Mutating a minibinder against a Xanthomonadales protein

The starting design is an 89-residue minibinder with four helices, all of which touch its target, a polyhydroxyalkanoic acid system family protein from a Xanthomonadales bacterium. The target sequence may be one domain of that protein.

Target sequence: MSSILIIHQHNCSKNEACQRAEHMLDDIANDYNLKIEHDGDGQIYFSGSGIQGEVEINHEEIHISASLGFLMLAFKPIISDKIKNKLEEIF

Starting design: NASERQEEELEEIFAKYGKSDAEFDELLDELAELSGDPEEEERFYESLEKQLEEFLENNKDSPEEIRRGSRRFLRRVRIKLAKVRAASQ

A model of the two together, with the target as the first chain:
Amino acid sequence: MSSILIIHQHNCSKNEACQRAEHMLDDIANDYNLKIEHDGDGQIYFSGSGIQGEVEINHEEIHISASLGFLMLAFKPIISDKIKNKLEEIF
Amino acid sequence: NASERQEEELEEIFAKYGKSDAEFDELLDELAELSGDPEEEERFYESLEKQLEEFLENNKDSPEEIRRGSRRFLRRVRIKLAKVRAASQ
């Protein structure tokens, strides 16, 4: 079971939503030392120390799920809120 | 399973940071820097305290070395939490 699960609506084309999500994740990755991997069709994987997860973008929604290690789980509410705020900013 | 993964994670943490109280404190200070303000810092320590308490209660059969490291780490978390609470009045 994922520690974090967020579903957010978007009104963009899938292509535009992917570009915005990739930009958001690249910014976050620079701040938190995450590796980002894109499969080129609306699936993005991220991983780092104590966090790993994925972003799935379809025509209507962006789905973010993350598993948190022991230490990072203590930050779960803070991380969830930051992701939700970022999504509100870009969508 | 989830218990075995938690044991493995704790073992790795203690191998890297568990040689002294000062190393645990340094780890906690590094993690607390992810907090944006004192209220978030307090909540981080409260959550970590609860996680360690739950681990010790739910994993009584874990190796003694891991349980002992967890109790030492928990003591450091409680000290940090008390300091943050005192500073915020």
């Amino acid at each position: 079971m994922s520690s974090i699960l967020i579903i957010h609506q978007h009104n963009c084309s899938k292509n535009e939503a992917c570009q915005r999500a990739e930009h958001m994740l690249d910014d976050i990755a620079n701040d938190y030392n995450l590796k980002i991997e894109h499969d080129g069709d609306g699936q993005i994987y991220f991983s780092g120390s104590g966090i790993q997860g994925e972003v799935e973008i379809n025509h209507e929604e962006i789905h973010i799920s993350a598993s948190l290690g022991f230490l990072m789980l203590a930050f779960k509410p803070i991380i969830s809120d930051k992701i939700k705020n970022k999504l509100e900013e870009i969508f | 399973n989830a218990s075995e993964r938690q044991e493995e994670e704790l073992e790795e943490i203690f191998a890297k940071y568990g040689k002294s109280d000062a190393e645990f404190d340094e780890l906690l200070d590094e993690l607390a820097e992810l907090s944006g303000d004192p209220e978030e810092e307090e909540r981080f320590y409260e959550s970590l305290e609860k996680q360690l308490e739950e681990f010790l209660e739910n994993n009584k059969d874990s190796p003694e070395e891991i349980r002992r490291g967890s109790r030492r780490f928990l003591r450091r978390v409680r000290i940090k939490l008390a300091k943050v609470r005192a500073a915020s009045q």

The binder sits against a mostly hydrophobic, helical stretch of the target. Binder residues Q6, E9, L10, L48, Q51 and L52 gather around target F70, while I13, L27, L31, L48 and F73 meet target L71. Farther along, the binder's L34 rests on target Y32, M72 and F75, and its third helix runs past target A74, F75 and I78.

Every structure and binding effect described here is computed, not measured. Each step mutates the best design so far and is compared with it.

1. Problem: Binder E9, in the first helix, lies against target G69 and F70 and hydrogen bonds to the F70 backbone. What happens with E9Q, which replaces its acid with an amide? Solution: The variant comes out far behind in the prediction and is dropped. The model cannot place it on the target with confidence, so there are no new contacts to interpret. Glutamine has almost the same shape as glutamate, which makes the size of the loss hard to explain.

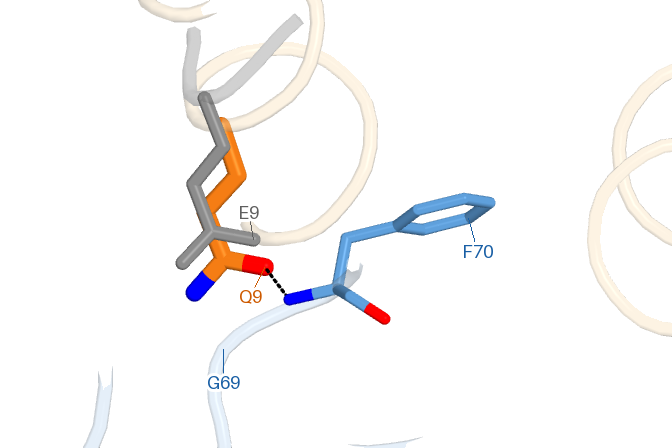
E9Q beside target G69 and F70, with the old side chain in gray, the new one in orange and target residues in blue. Throughout, dashed lines are the polar contacts of just the one model drawn; a bond that most other predictions lack is treated as absent in the text.

2. Problem: Binder E9 both packs against target G69 and F70 and makes a backbone hydrogen bond. How does E9M, with a flexible, nonpolar side chain, fare there? Solution: It also falls far behind in the prediction, and E9 stays. Again no reliable bound arrangement emerges. Methionine is a poor hydrogen bond partner, so losing the link to the F70 backbone may contribute.

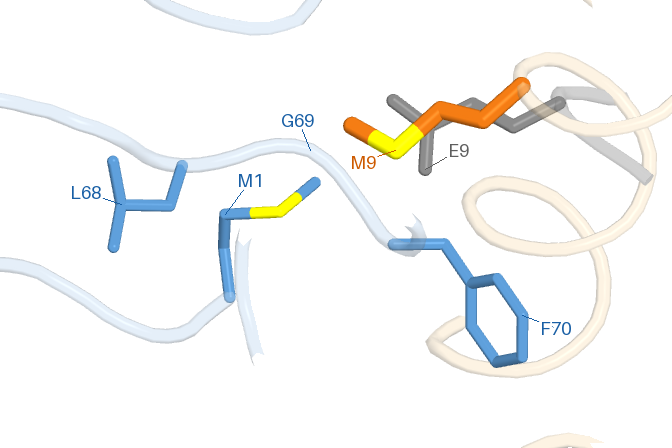
E9M with target M1, L68, G69 and F70.

3. Problem: Binder F44, in the third helix, packs against target A74 and F75. What does the added hydroxyl of F44Y do? Solution: The prediction puts this variant behind, so F44 is retained. Tyrosine keeps both packing partners and adds a hydrogen bond to the backbone of target L71. A polar group must shed its water to enter a hydrophobic patch, and the new bond may not repay that cost.

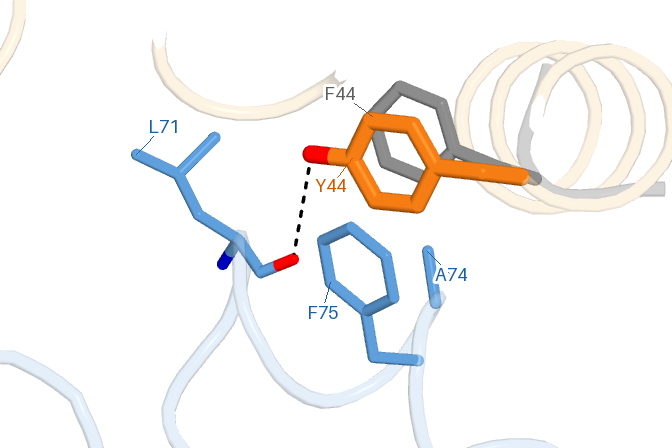
F44Y with target L71, A74 and F75.

4. Problem: Binder E11, in the first helix, has no lasting contact with the target, while S47, in the third, touches target A74. What comes of E11K/S47N? Solution: The pair comes out ahead in the prediction, and both mutations enter the best design so far. N47 still packs on A74 and now hydrogen bonds to its backbone, while K11 makes no regular contact. Asparagine's longer reach offers a plausible explanation, but the charge reversal at position 11 could also matter, and this step cannot separate them.

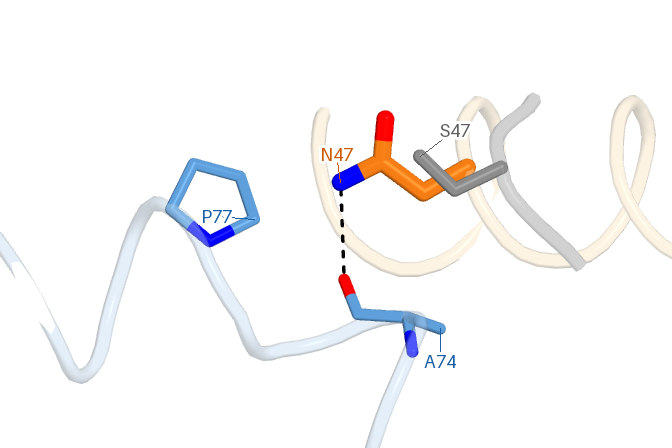
S47N with target A74 and P77.

5. Problem: In the updated design, binder E9 still packs on target F70 and bonds to its backbone. How does E9N, a shorter and neutral side chain, compare? Solution: It lands far behind in the prediction and is discarded. Its position on the target is too uncertain to read contacts from. Asparagine is one carbon shorter than glutamate and may be unable to reach the F70 backbone.

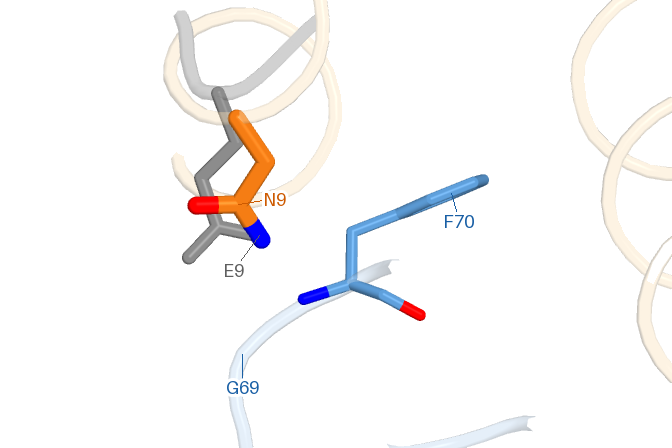
E9N near target G69 and F70, with the variant laid onto the earlier design's pose.

6. Problem: Binder Q51, in the third helix, packs on target F70, L73 and A74 and hydrogen bonds to the backbones of F70 and A74. What is the effect of shortening it with Q51N? Solution: The shorter side chain comes out ahead in the prediction and is carried forward. N51 keeps only the packing on F70, and binder E9 loses its own packing on that residue. The contacts do not explain the gain. One possibility is that a smaller residue lets the helix settle more comfortably against the target.

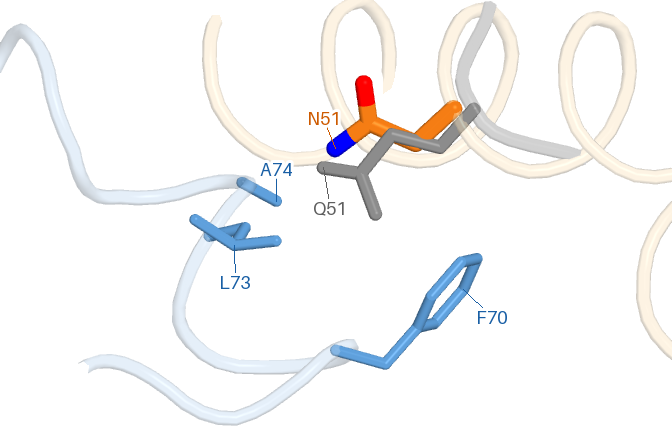
Q51N with target F70, L73 and A74.

7. Problem: Binder S35, in the loop after the second helix, only grazes target F75, and L48, in the third helix, packs on target F70 and A74. How does S35K/L48I fare? Solution: In the prediction it trails by a wide margin, and neither mutation is kept. The model finds no convincing way to seat it. A long, charged residue in the loop or a differently branched one in the helix could each disturb the fit, and this step alone cannot say which does.

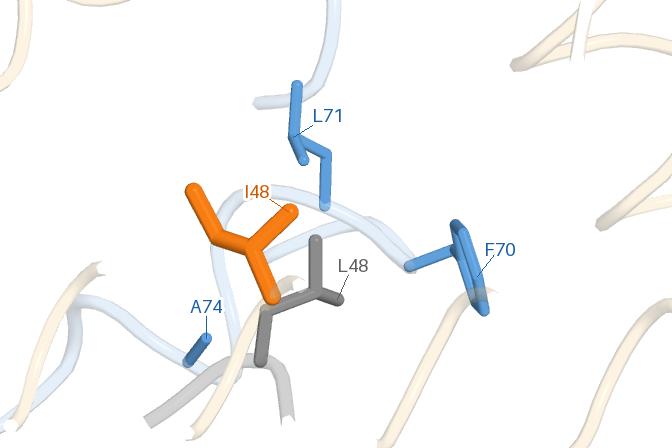
L48I with target F70, L71 and A74.

8. Problem: Binder G36 lies in the same loop and makes no persistent contact with the target. What does G36K change? Solution: This variant moves ahead in the prediction and becomes the best design so far. K36 makes no regular contact either, but binder E9 regains its packing on target F70, and binder R43 forms a salt bridge with target D81. The effect therefore seems indirect. Replacing a flexible glycine may steady the loop leading into the third helix, or the added positive charge may help.

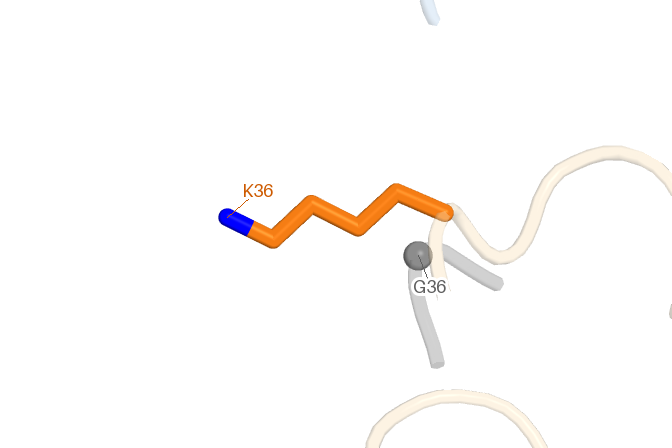
G36K, with no target residue close enough to be drawn.

9. Problem: Binder E9 packs on target G69 and F70 and bonds to the F70 backbone, while binder E40 packs on target I78 and forms a salt bridge with target K82. What happens when E9Y/E40I replaces both acids? Solution: The double mutant comes out far behind in the prediction and is set aside. Y9 and I40 keep the packing partners of the old residues, and binder L48 gains contact with F70, but the hydrogen bond and the salt bridge are gone. The added hydrophobic surface apparently cannot replace those polar links, though the loss cannot be assigned to either mutation alone.

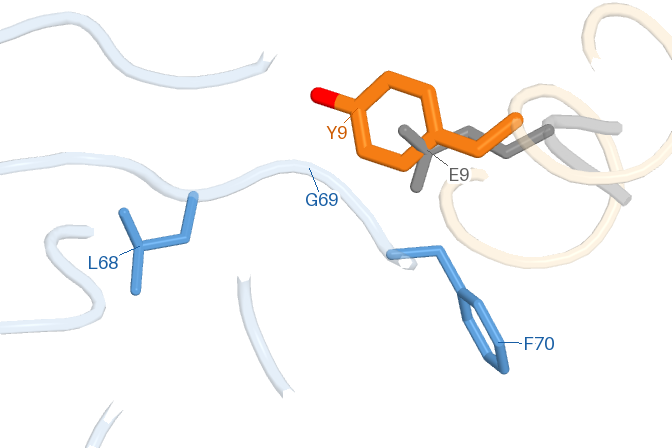
E9Y with target L68, G69 and F70.

10. Problem: Binder R43, in the third helix, lies against target I78 and pairs with target D81. How much does neutralizing it with R43Q matter? Solution: The two designs come out about level in the prediction, and R43 remains. Q43 keeps the I78 contact and loses the salt bridge. Water competes well for exposed charges, which may be why this bridge adds little. It also looks less likely now that the bridge accounts for the gain from G36K.

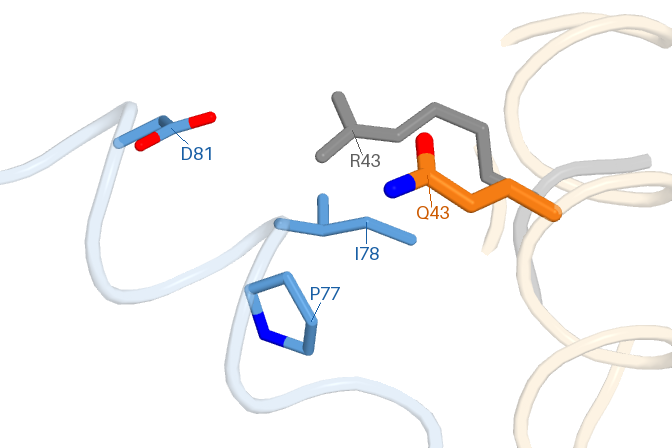
R43Q with target P77, I78 and D81.

11. Problem: Binder L34, in the second helix, packs against target Y32, M72 and F75. What follows from trimming it with L34A? Solution: Alanine comes out behind in the prediction, so leucine stays. A34 still touches Y32 and F75 but no longer reaches M72. The larger side chain probably fills the space among these hydrophobic residues, where a lone methyl group leaves a gap.

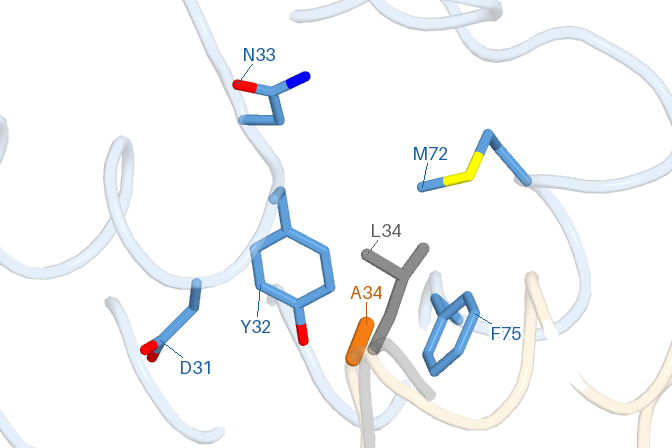
L34A with target D31, Y32, N33, M72 and F75.

12. Problem: Binder A2, at the start of the first helix, has no stable contact with the target, and binder R43 meets target I78 and D81. What does A2E/R43Q do? Solution: The prediction shows essentially no change, and the pair is not adopted. E2 gains a hydrogen bond to target S2, while Q43 again keeps only the I78 packing. Since R43Q alone is also neutral, the new bond seems to add little, perhaps because it joins two mobile chain ends.

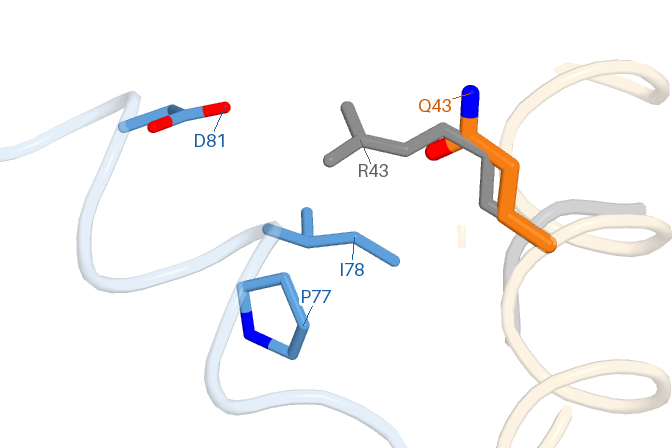
R43Q, from the A2E/R43Q variant, with target P77, I78 and D81.

13. Problem: Binder E9 packs on target G69 and F70 and bonds to the F70 backbone, in a design that now carries E11K/G36K/S47N/Q51N. How does E9Q fare in this setting? Solution: This time it draws about even in the prediction, and E9 is left in place. Q9 loses the G69 contact but keeps both the packing on F70 and the hydrogen bond. A negative charge therefore appears dispensable here, given a polar side chain of the same length. The contrast with step 1 suggests that the accumulated mutations make the interface more tolerant.

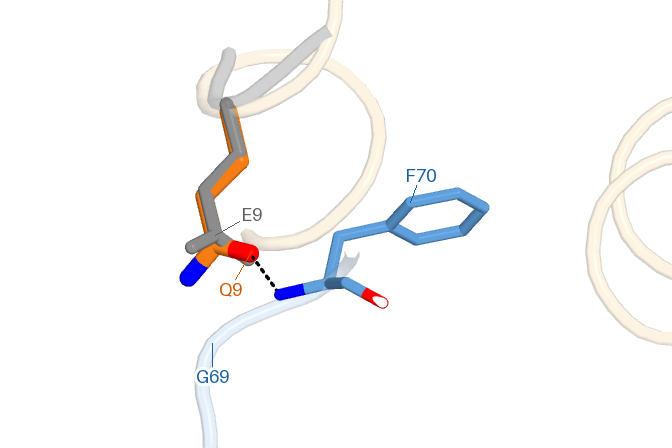
E9Q with target G69 and F70.

14. Problem: Binder E64, in the fourth helix, makes no sustained contact with the target. Does E64A make a difference? Solution: It comes out neither ahead nor behind in the prediction and is not kept. A64 is also out of contact. Alanine suits a helix, and this distant charge seems to matter little.

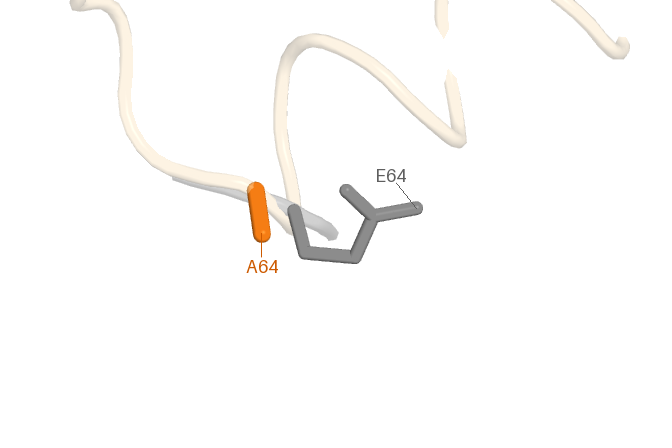
E64A, with no target residue near enough to show.

15. Problem: Binder R75, also in the fourth helix, has no regular partner on the target. What about R75K? Solution: The result is roughly a tie in the prediction, leaving the best design so far unchanged. Lysine preserves the positive charge and likewise stays clear of the target, so the interface probably sees little difference.

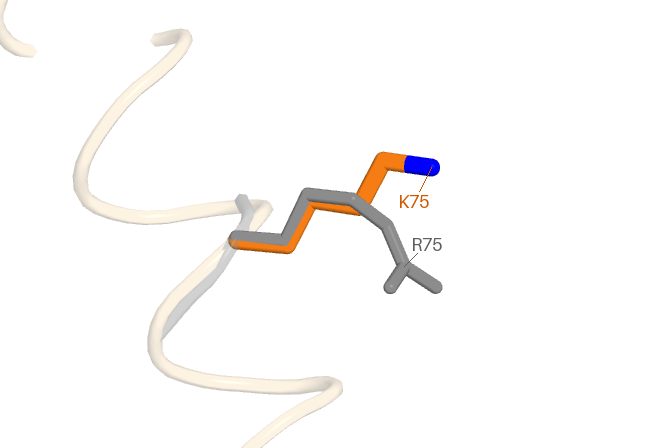
R75K, with no target residue within drawing range.

16. Problem: Binder S35 just brushes target F75 from its loop. What does S35K do without L48I? Solution: On its own it comes out far behind in the prediction, and serine stays. K35 trades the faint contact with F75 for a faint one with target D31, which does not explain so large a loss. Serine may help shape the loop, or there may be too little room for lysine. The same residue helps at neighbouring position 36, so placement seems to count for more than added charge.

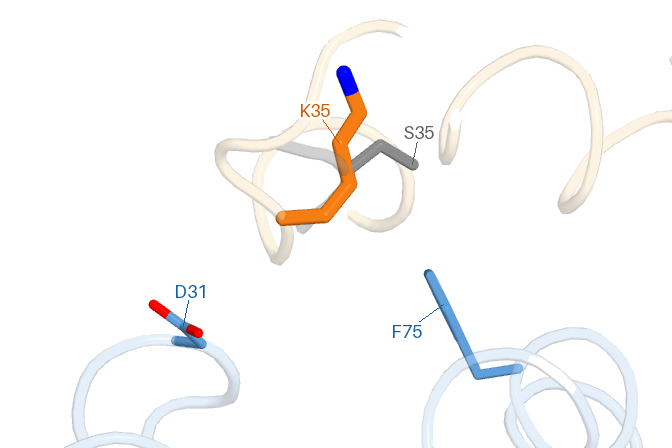
S35K with target D31 and F75.

17. Problem: Binder L48 now packs on target A74. What does L48I do without S35K? Solution: The prediction places it far behind, and leucine is retained. I48 makes only glancing contact with target L71 and A74. Isoleucine is the same size as leucine but branches closer to the backbone, which probably spoils the fit and suits the helix less well. Each mutation from step 7 thus causes a large predicted loss by itself.

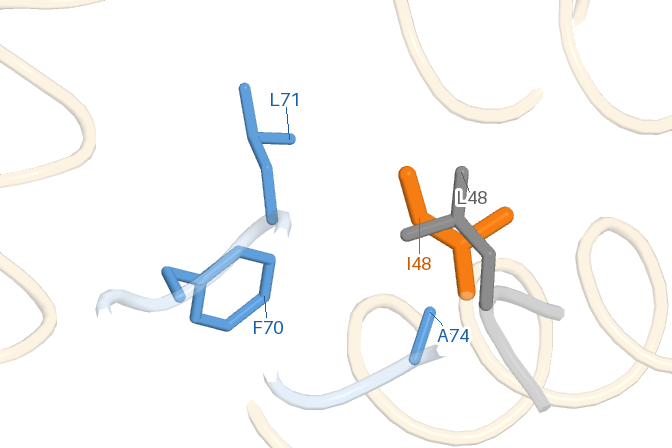
L48I with target F70, L71 and A74.

18. Problem: Binder R43 packs on target I78 and makes a salt bridge with target D81. How does the hydrophobic R43L compare? Solution: It finishes about level in the prediction, so R43 stays. L43 loses the bridge and hardly reaches I78. Together with R43Q, this suggests that neither contact contributes much to predicted binding.

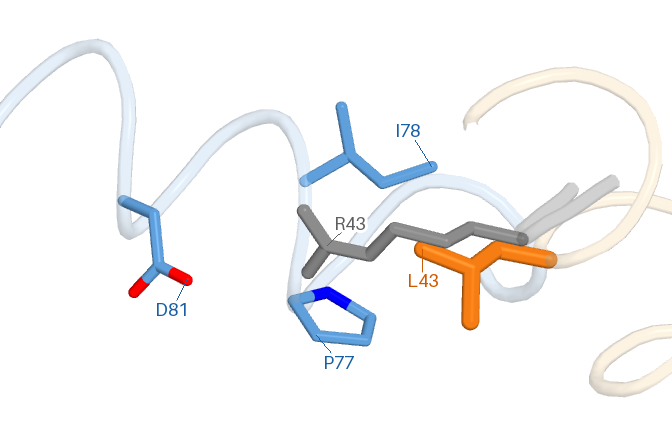
R43L with target P77, I78 and D81.

The best design overall is the one from step 8, carrying E11K/G36K/S47N/Q51N. It comes out far ahead of the starting design in the prediction, and its interface is modelled with confidence.

Final design: NASERQEEELKEIFAKYGKSDAEFDELLDELAELSKDPEEEERFYENLEKNLEEFLENNKDSPEEIRRGSRRFLRRVRIKLAKVRAASQ

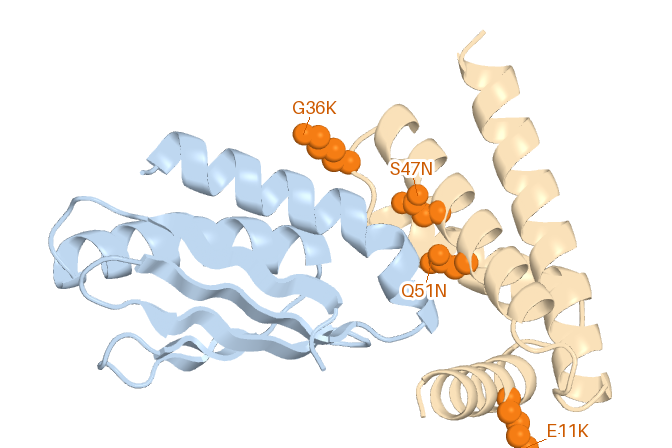
The final complex, with the target in pale blue, the binder in pale orange and the side chains that differ from the start as orange spheres.

So what does this target want from a binder? The predictions favor close hydrophobic packing around target F70, L71, A74 and F75. In the final model, binder Q6, L10 and L52 meet F70, and binder I13, L27, L31 and F73 meet L71, although none of these was mutated. Among the tested binder positions, the predictions prefer leucine to alanine at 34, phenylalanine to tyrosine at 44 and leucine to isoleucine at 48.

They also favor polar side chains that can reach the target's backbone. Binder position 9 does best with glutamate, which bonds to target F70, and glutamine matches it only in the improved design. Binder N47 bonds to target A74, though its predicted benefit is shared with K11. The shorter asparagine is preferred at binder position 51, as are serine at 35 and lysine at 36. Binder E40 pairs with target K82 but is never tested alone, and positions 2, 43, 64 and 75 tolerate the changes tried.

The predictions argue against a shorter or nonpolar residue at binder position 9, lysine at 35, and changes to the size, branching or polarity of the hydrophobic residues tested. They also caution against judging a design by its hydrogen bonds, since F44Y adds one and falls behind, while Q51N gives its bonds up and comes out ahead.